# Editing a nanobody against the magnesium and cobalt efflux protein CorC

Target, bacterial CorC: MSSSSGEIEDEYDEEEDIDFRQLSRHTWTVRALASIEDFNDAFDTHFSDEEVDTIGGLVMQAFGHLPARGESIDIDGYQFKVAMADSRRIIQVHVKLPDDAPQPKLEE

Starting nanobody, numbered sequentially: QVQLVESGGGLVQPGGSLRLSCAASGSTSLIVGMGWYRQAPGEQRESVASMDLKGVTNYADSVKGRFTISRDNAKNTVALQMNSLKPEDTAVYYCHAKYIRGNGLDDYWGQGTQVTVSS

Every structure and binding outcome here was predicted, and nothing was measured.

## CDR3 and its neighbours

Round 1 put G102→R + G104→L + D106→S into the starting nanobody, the initial reference, and predicted affinity fell far lower. The backbone of G102 had hydrogen-bonded to target T54, while G104 and D106 both grazed target R88. The variant had no reliable pose. Replacing the glycines may have crowded CDR3, but no single edit could be blamed.

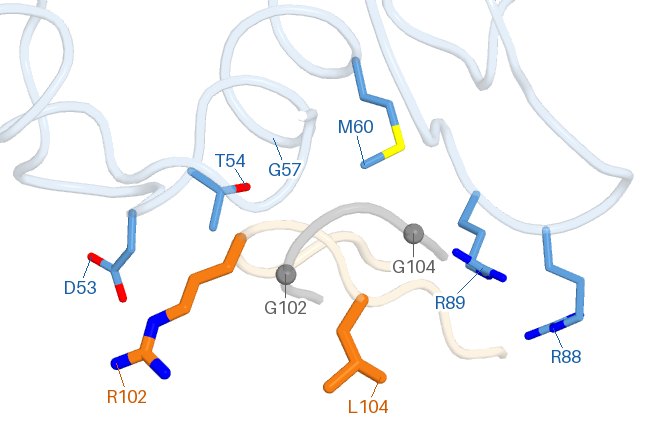
G104→L and G102→R laid onto the earlier pose near target T54, M60 and R88, with old side chains gray, new ones orange and target residues blue. Each close-up shows one of several predicted models, with close polar atoms joined by dashes; the text counts only contacts that most of the models share.

In round 2, L105→F + D107→Q made the binder less potent in the prediction. F105 kept the backbone pairing with target R88 and packed on it and target L66, but lost leucine's contact with target M60. Neutral Q107 gave up the salt bridge to target R88. Either loss could have mattered.

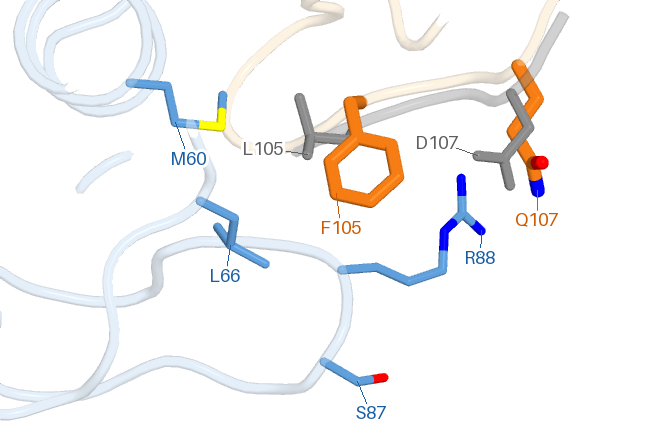
L105→F and D107→Q beside target M60, L66 and R88.

Round 3 tried G104→D alone, which produced much looser modelled binding and no dependable pose. Glycine had only brushed target M60, R88 and R89. An acid near arginines looks attractive, but this position probably needed glycine's small size or backbone freedom.

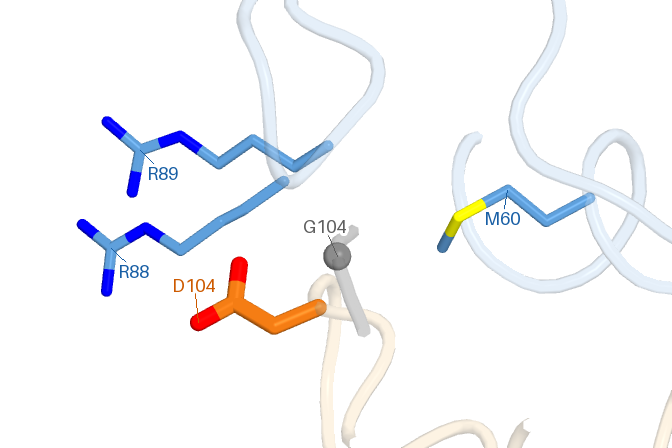
G104→D near target M60, R88 and R89.

Round 4 combined L30→W + G102→L + N103→R, and the computed verdict was strongly destabilizing for binding. L30 had grazed target E51 and V52. N103 had packed on target A32, L33 and R89 and hydrogen-bonded to target I90 through both backbone and side chain. Disturbing it or the T54-binding G102 seemed the likelier problem, though no trustworthy pose emerged to check.

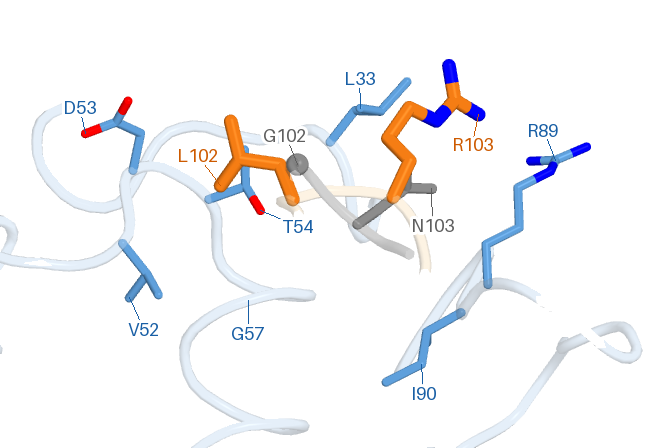
N103→R and G102→L laid onto the earlier pose near target L33, T54, R89 and I90.

## Binder position 32 and the surrounding loops

With V32→L in round 5, predicted affinity was higher. Valine had hardly reached target G64, whereas leucine packed against target M60, G64 and H65. Its extra length apparently let it cover a patch that suited a nonpolar side chain. This became the reference.

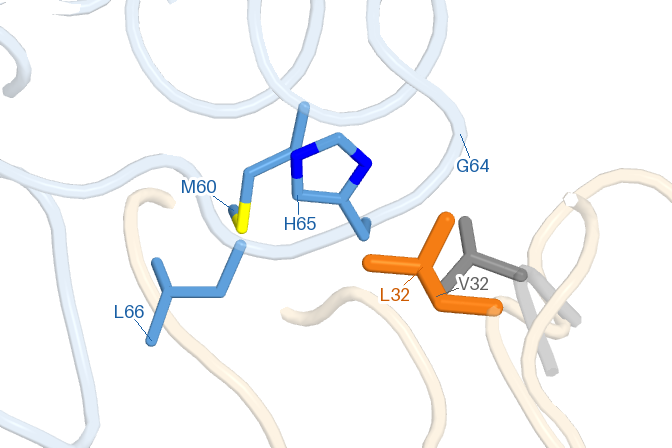
V32→L beside target M60, G64 and H65.

In round 6, L32→D left the binder far less potent in the model. Aspartate hydrogen-bonded to the backbone of target H65 but lost leucine's packing. That bond was presumably poor payment for stripping water from a charged group and giving up hydrophobic contact.

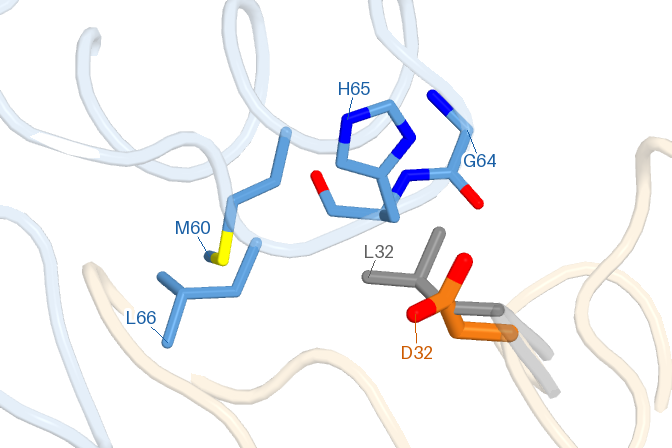
L32→D beside target M60, G64 and H65.

Round 7, L32→A + L53→F + L105→K, gave much looser predicted binding and no credible pose. The leucines had covered target M60, G64, H65 and L66 between them. Shrinking one and putting a charge on another plausibly removed too much nonpolar surface.

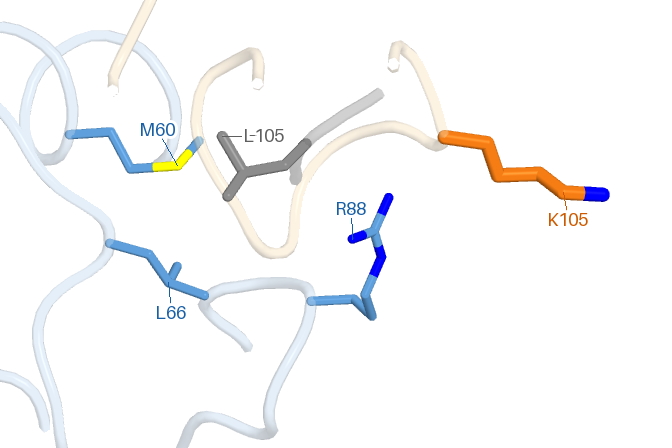
L105→K laid onto the earlier pose near target M60, L66 and R88.

Round 8 paired L32→S + N103→E, computed to be severely destabilizing for binding. Again the pose was unresolved. Serine offers little of leucine's packing, and glutamate lacks the side-chain donor that N103 likely used on the backbone of target I90. Their separate costs were unknown.

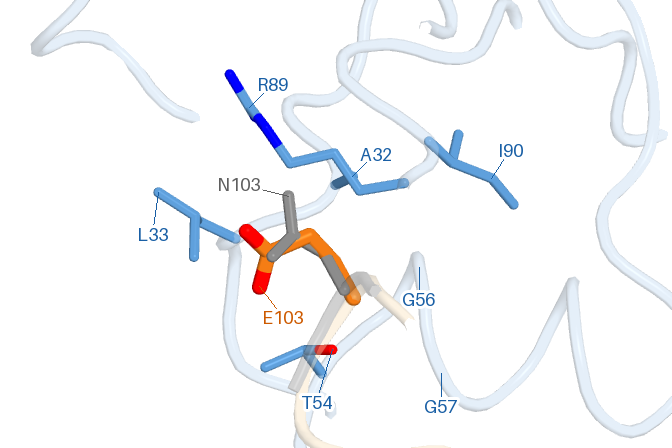
N103→E near target A32, L33, R89 and I90.

Once L32→M + L53→H went in for round 9, expected affinity was lower. H53 still packed on target G64, as leucine had. M32 also reached G64 but missed target M60 and H65, suggesting that methionine fitted less well, although histidine may have contributed.

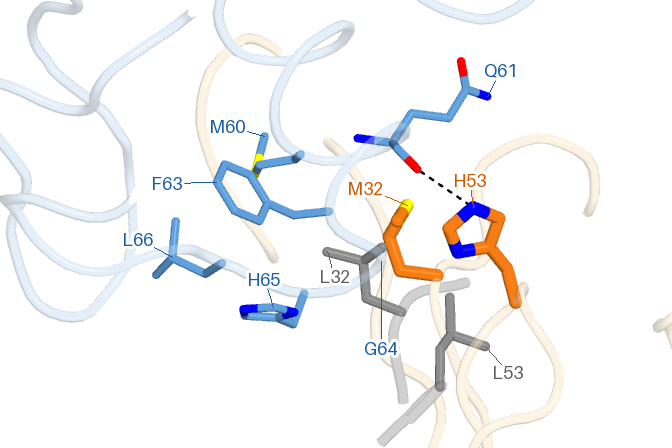
L32→M and L53→H around target M60, G64 and H65.

## CDR3 and the edge of CDR1

In round 10, G104→Q + D106→E rendered the binder much less potent in the prediction. E106 skimmed target R88 just as aspartate had. Q104 gained packing on target R89, but binder N103 lost its backbone pairing with target I90. As in round 3, a side chain at 104 seemed to upset the loop.

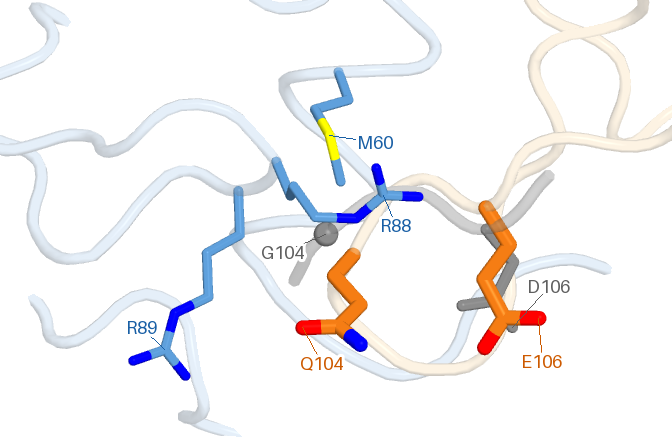
G104→Q and D106→E near target M60, R88 and R89.

Round 11, L32→V + G102→P, produced far looser modelled binding, with no convincing pose. Valine undid the round 5 gain. Proline restricts the backbone and has no amide hydrogen, so it may also have disrupted the bond from position 102 to target T54.

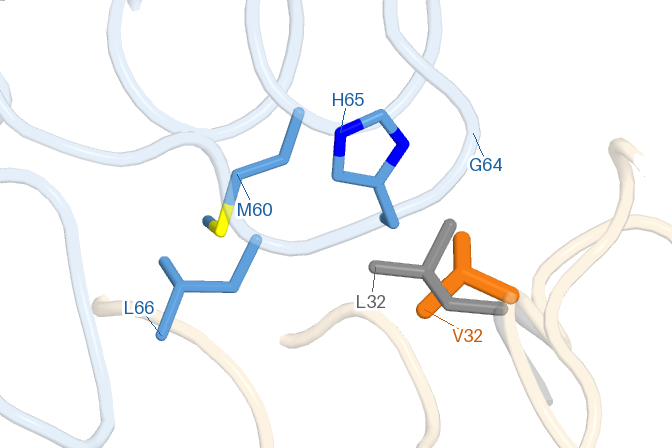
L32→V beside target M60, G64 and H65.

For round 12 the edits were S29→K + L53→F + D106→N, and the predicted effect on binding was destabilizing. Serine had packed on target E51, but lysine barely met it despite the opposite charge. F53 kept the contact with target G64. N106 had no consistent contact, and binder L105 lost a backbone hydrogen bond to target R88. Small losses may have added up.

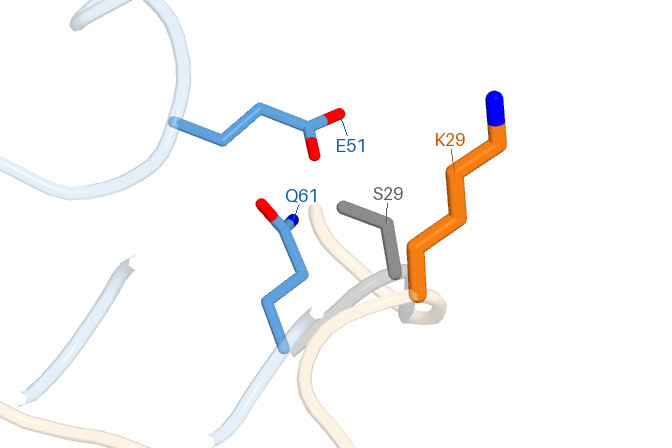
S29→K near target E51 and Q61.

With L30→G + Y99→K + D106→E in round 13, computed affinity rose. G30 gave up leucine's packing on target E51 and V52, position 99 made no stable contact before or after, and E106 still only grazed target R88. Binder I100, however, gained packing on target G57. The loops may have settled differently, but the edited residues' own contacts did not explain the gain. All three edits entered the reference.

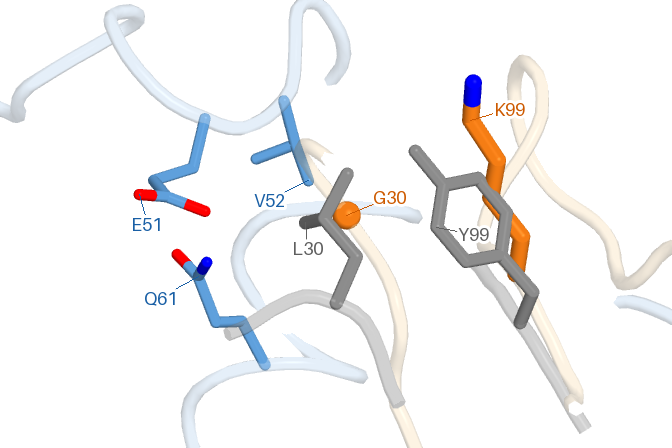
L30→G and Y99→K near target E51, V52 and Q61.

## Around target Q61 and G64

In round 14, D52→N + K54→H made the binder more potent in the model. N52 kept the packing on target G64 and added a hydrogen bond to its backbone, plausibly because an amide can donate to a carbonyl where aspartate cannot. H54 hydrogen-bonded to the backbone of target Q61 as well as A62, lysine's partner. Packing of position 54 on target F63 and of binder L53 on target G64 was lost. The pair joined the reference, with the credit undivided.

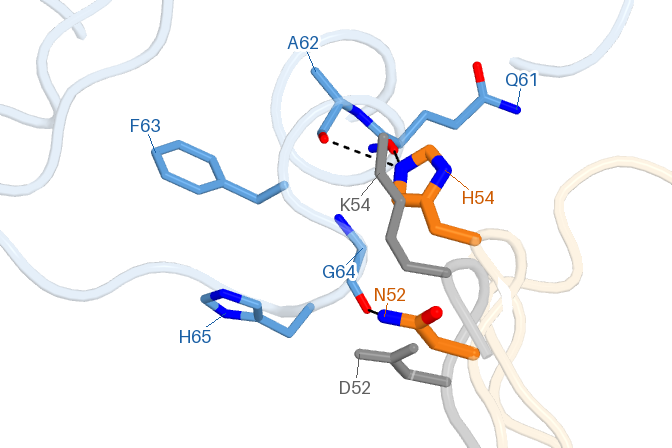
K54→H and D52→N along target Q61, A62, F63 and G64.

Round 15, G30→N + I100→L, gave much looser predicted binding. Position 30 still hydrogen-bonded to target E51, now through its side chain. L100 retained target G57 and M60 but lost V52 and Q61. Binder S29, L32 and G102 also lost contacts with target E51, H65 and T54, respectively. Isoleucine's branching may have helped seat the loops, though N30 could also have shifted them.

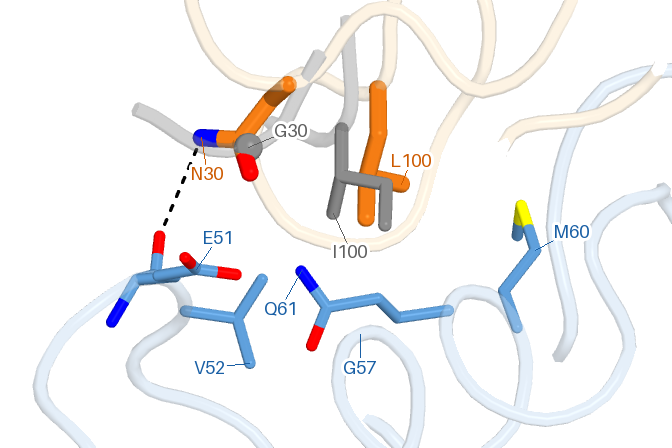
I100→L and G30→N near target E51, V52, G57, M60 and Q61.

Round 16 tried L32→F, which was computed to destabilize binding. Phenylalanine packed on target M60, G64 and H65, while leucine in this reference touched only G64 and H65. The contacts did not explain the drop, though the rigid ring may have fitted less comfortably.

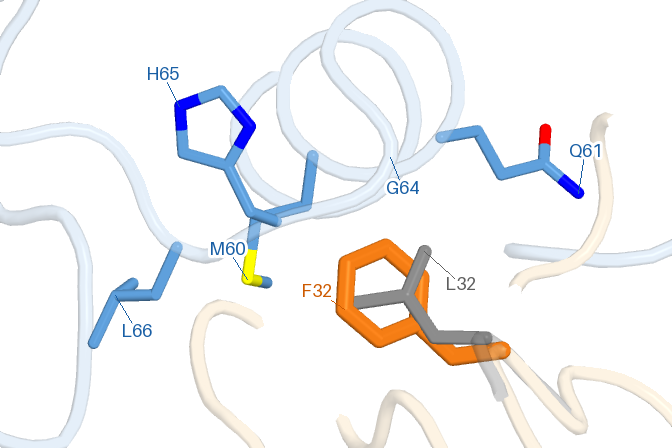
L32→F beside target M60, G64 and H65.

## What CorC wants from a binder

The best design was the round 14 reference, carrying L30→G + V32→L + D52→N + K54→H + Y99→K + D106→E. It had a confidently modelled interface and far better predicted binding than the start.

Its sequence: QVQLVESGGGLVQPGGSLRLSCAASGSTSGILGMGWYRQAPGEQRESVASMNLHGVTNYADSVKGRFTISRDNAKNTVALQMNSLKPEDTAVYYCHAKKIRGNGLEDYWGQGTQVTVSS

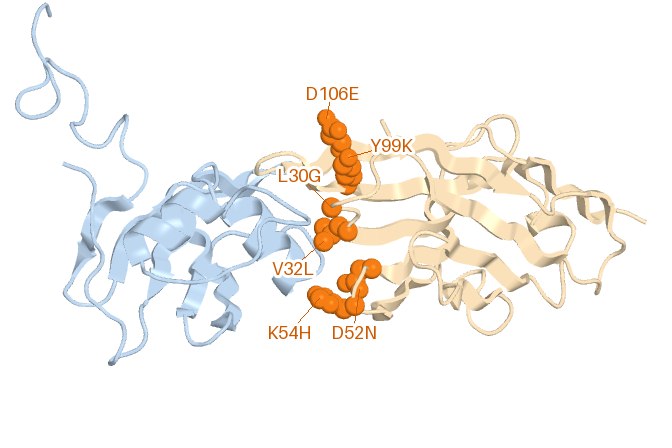
The final complex, with the target pale blue, the binder pale orange and side chains that differ from the start as orange spheres.

In CDR3, the predictions favored keeping I100 against target V52, G57, M60 and Q61, and L105 against target M60. They also favored the backbone hydrogen bonds from G102, N103 and L105 to target T54, I90 and R88, with N103's small amide and a glycine at 104.

In CDR1, they favored a medium-sized aliphatic side chain, leucine, at 32 beside target G64 and H65, with small S29 and G30 next to target E51. In CDR2, they favored hydrogen-bond donors, N52 and H54, facing the backbone of target Q61, A62 and G64. Only leucine at 32 was shown to help on its own.

The predictions argued against an acid or an aromatic ring at 32 and against side chains at 104. Every combination that replaced I100, G102, N103 or L105 also fared worse. A nearby opposite charge or an extra contact was not enough to justify an edit.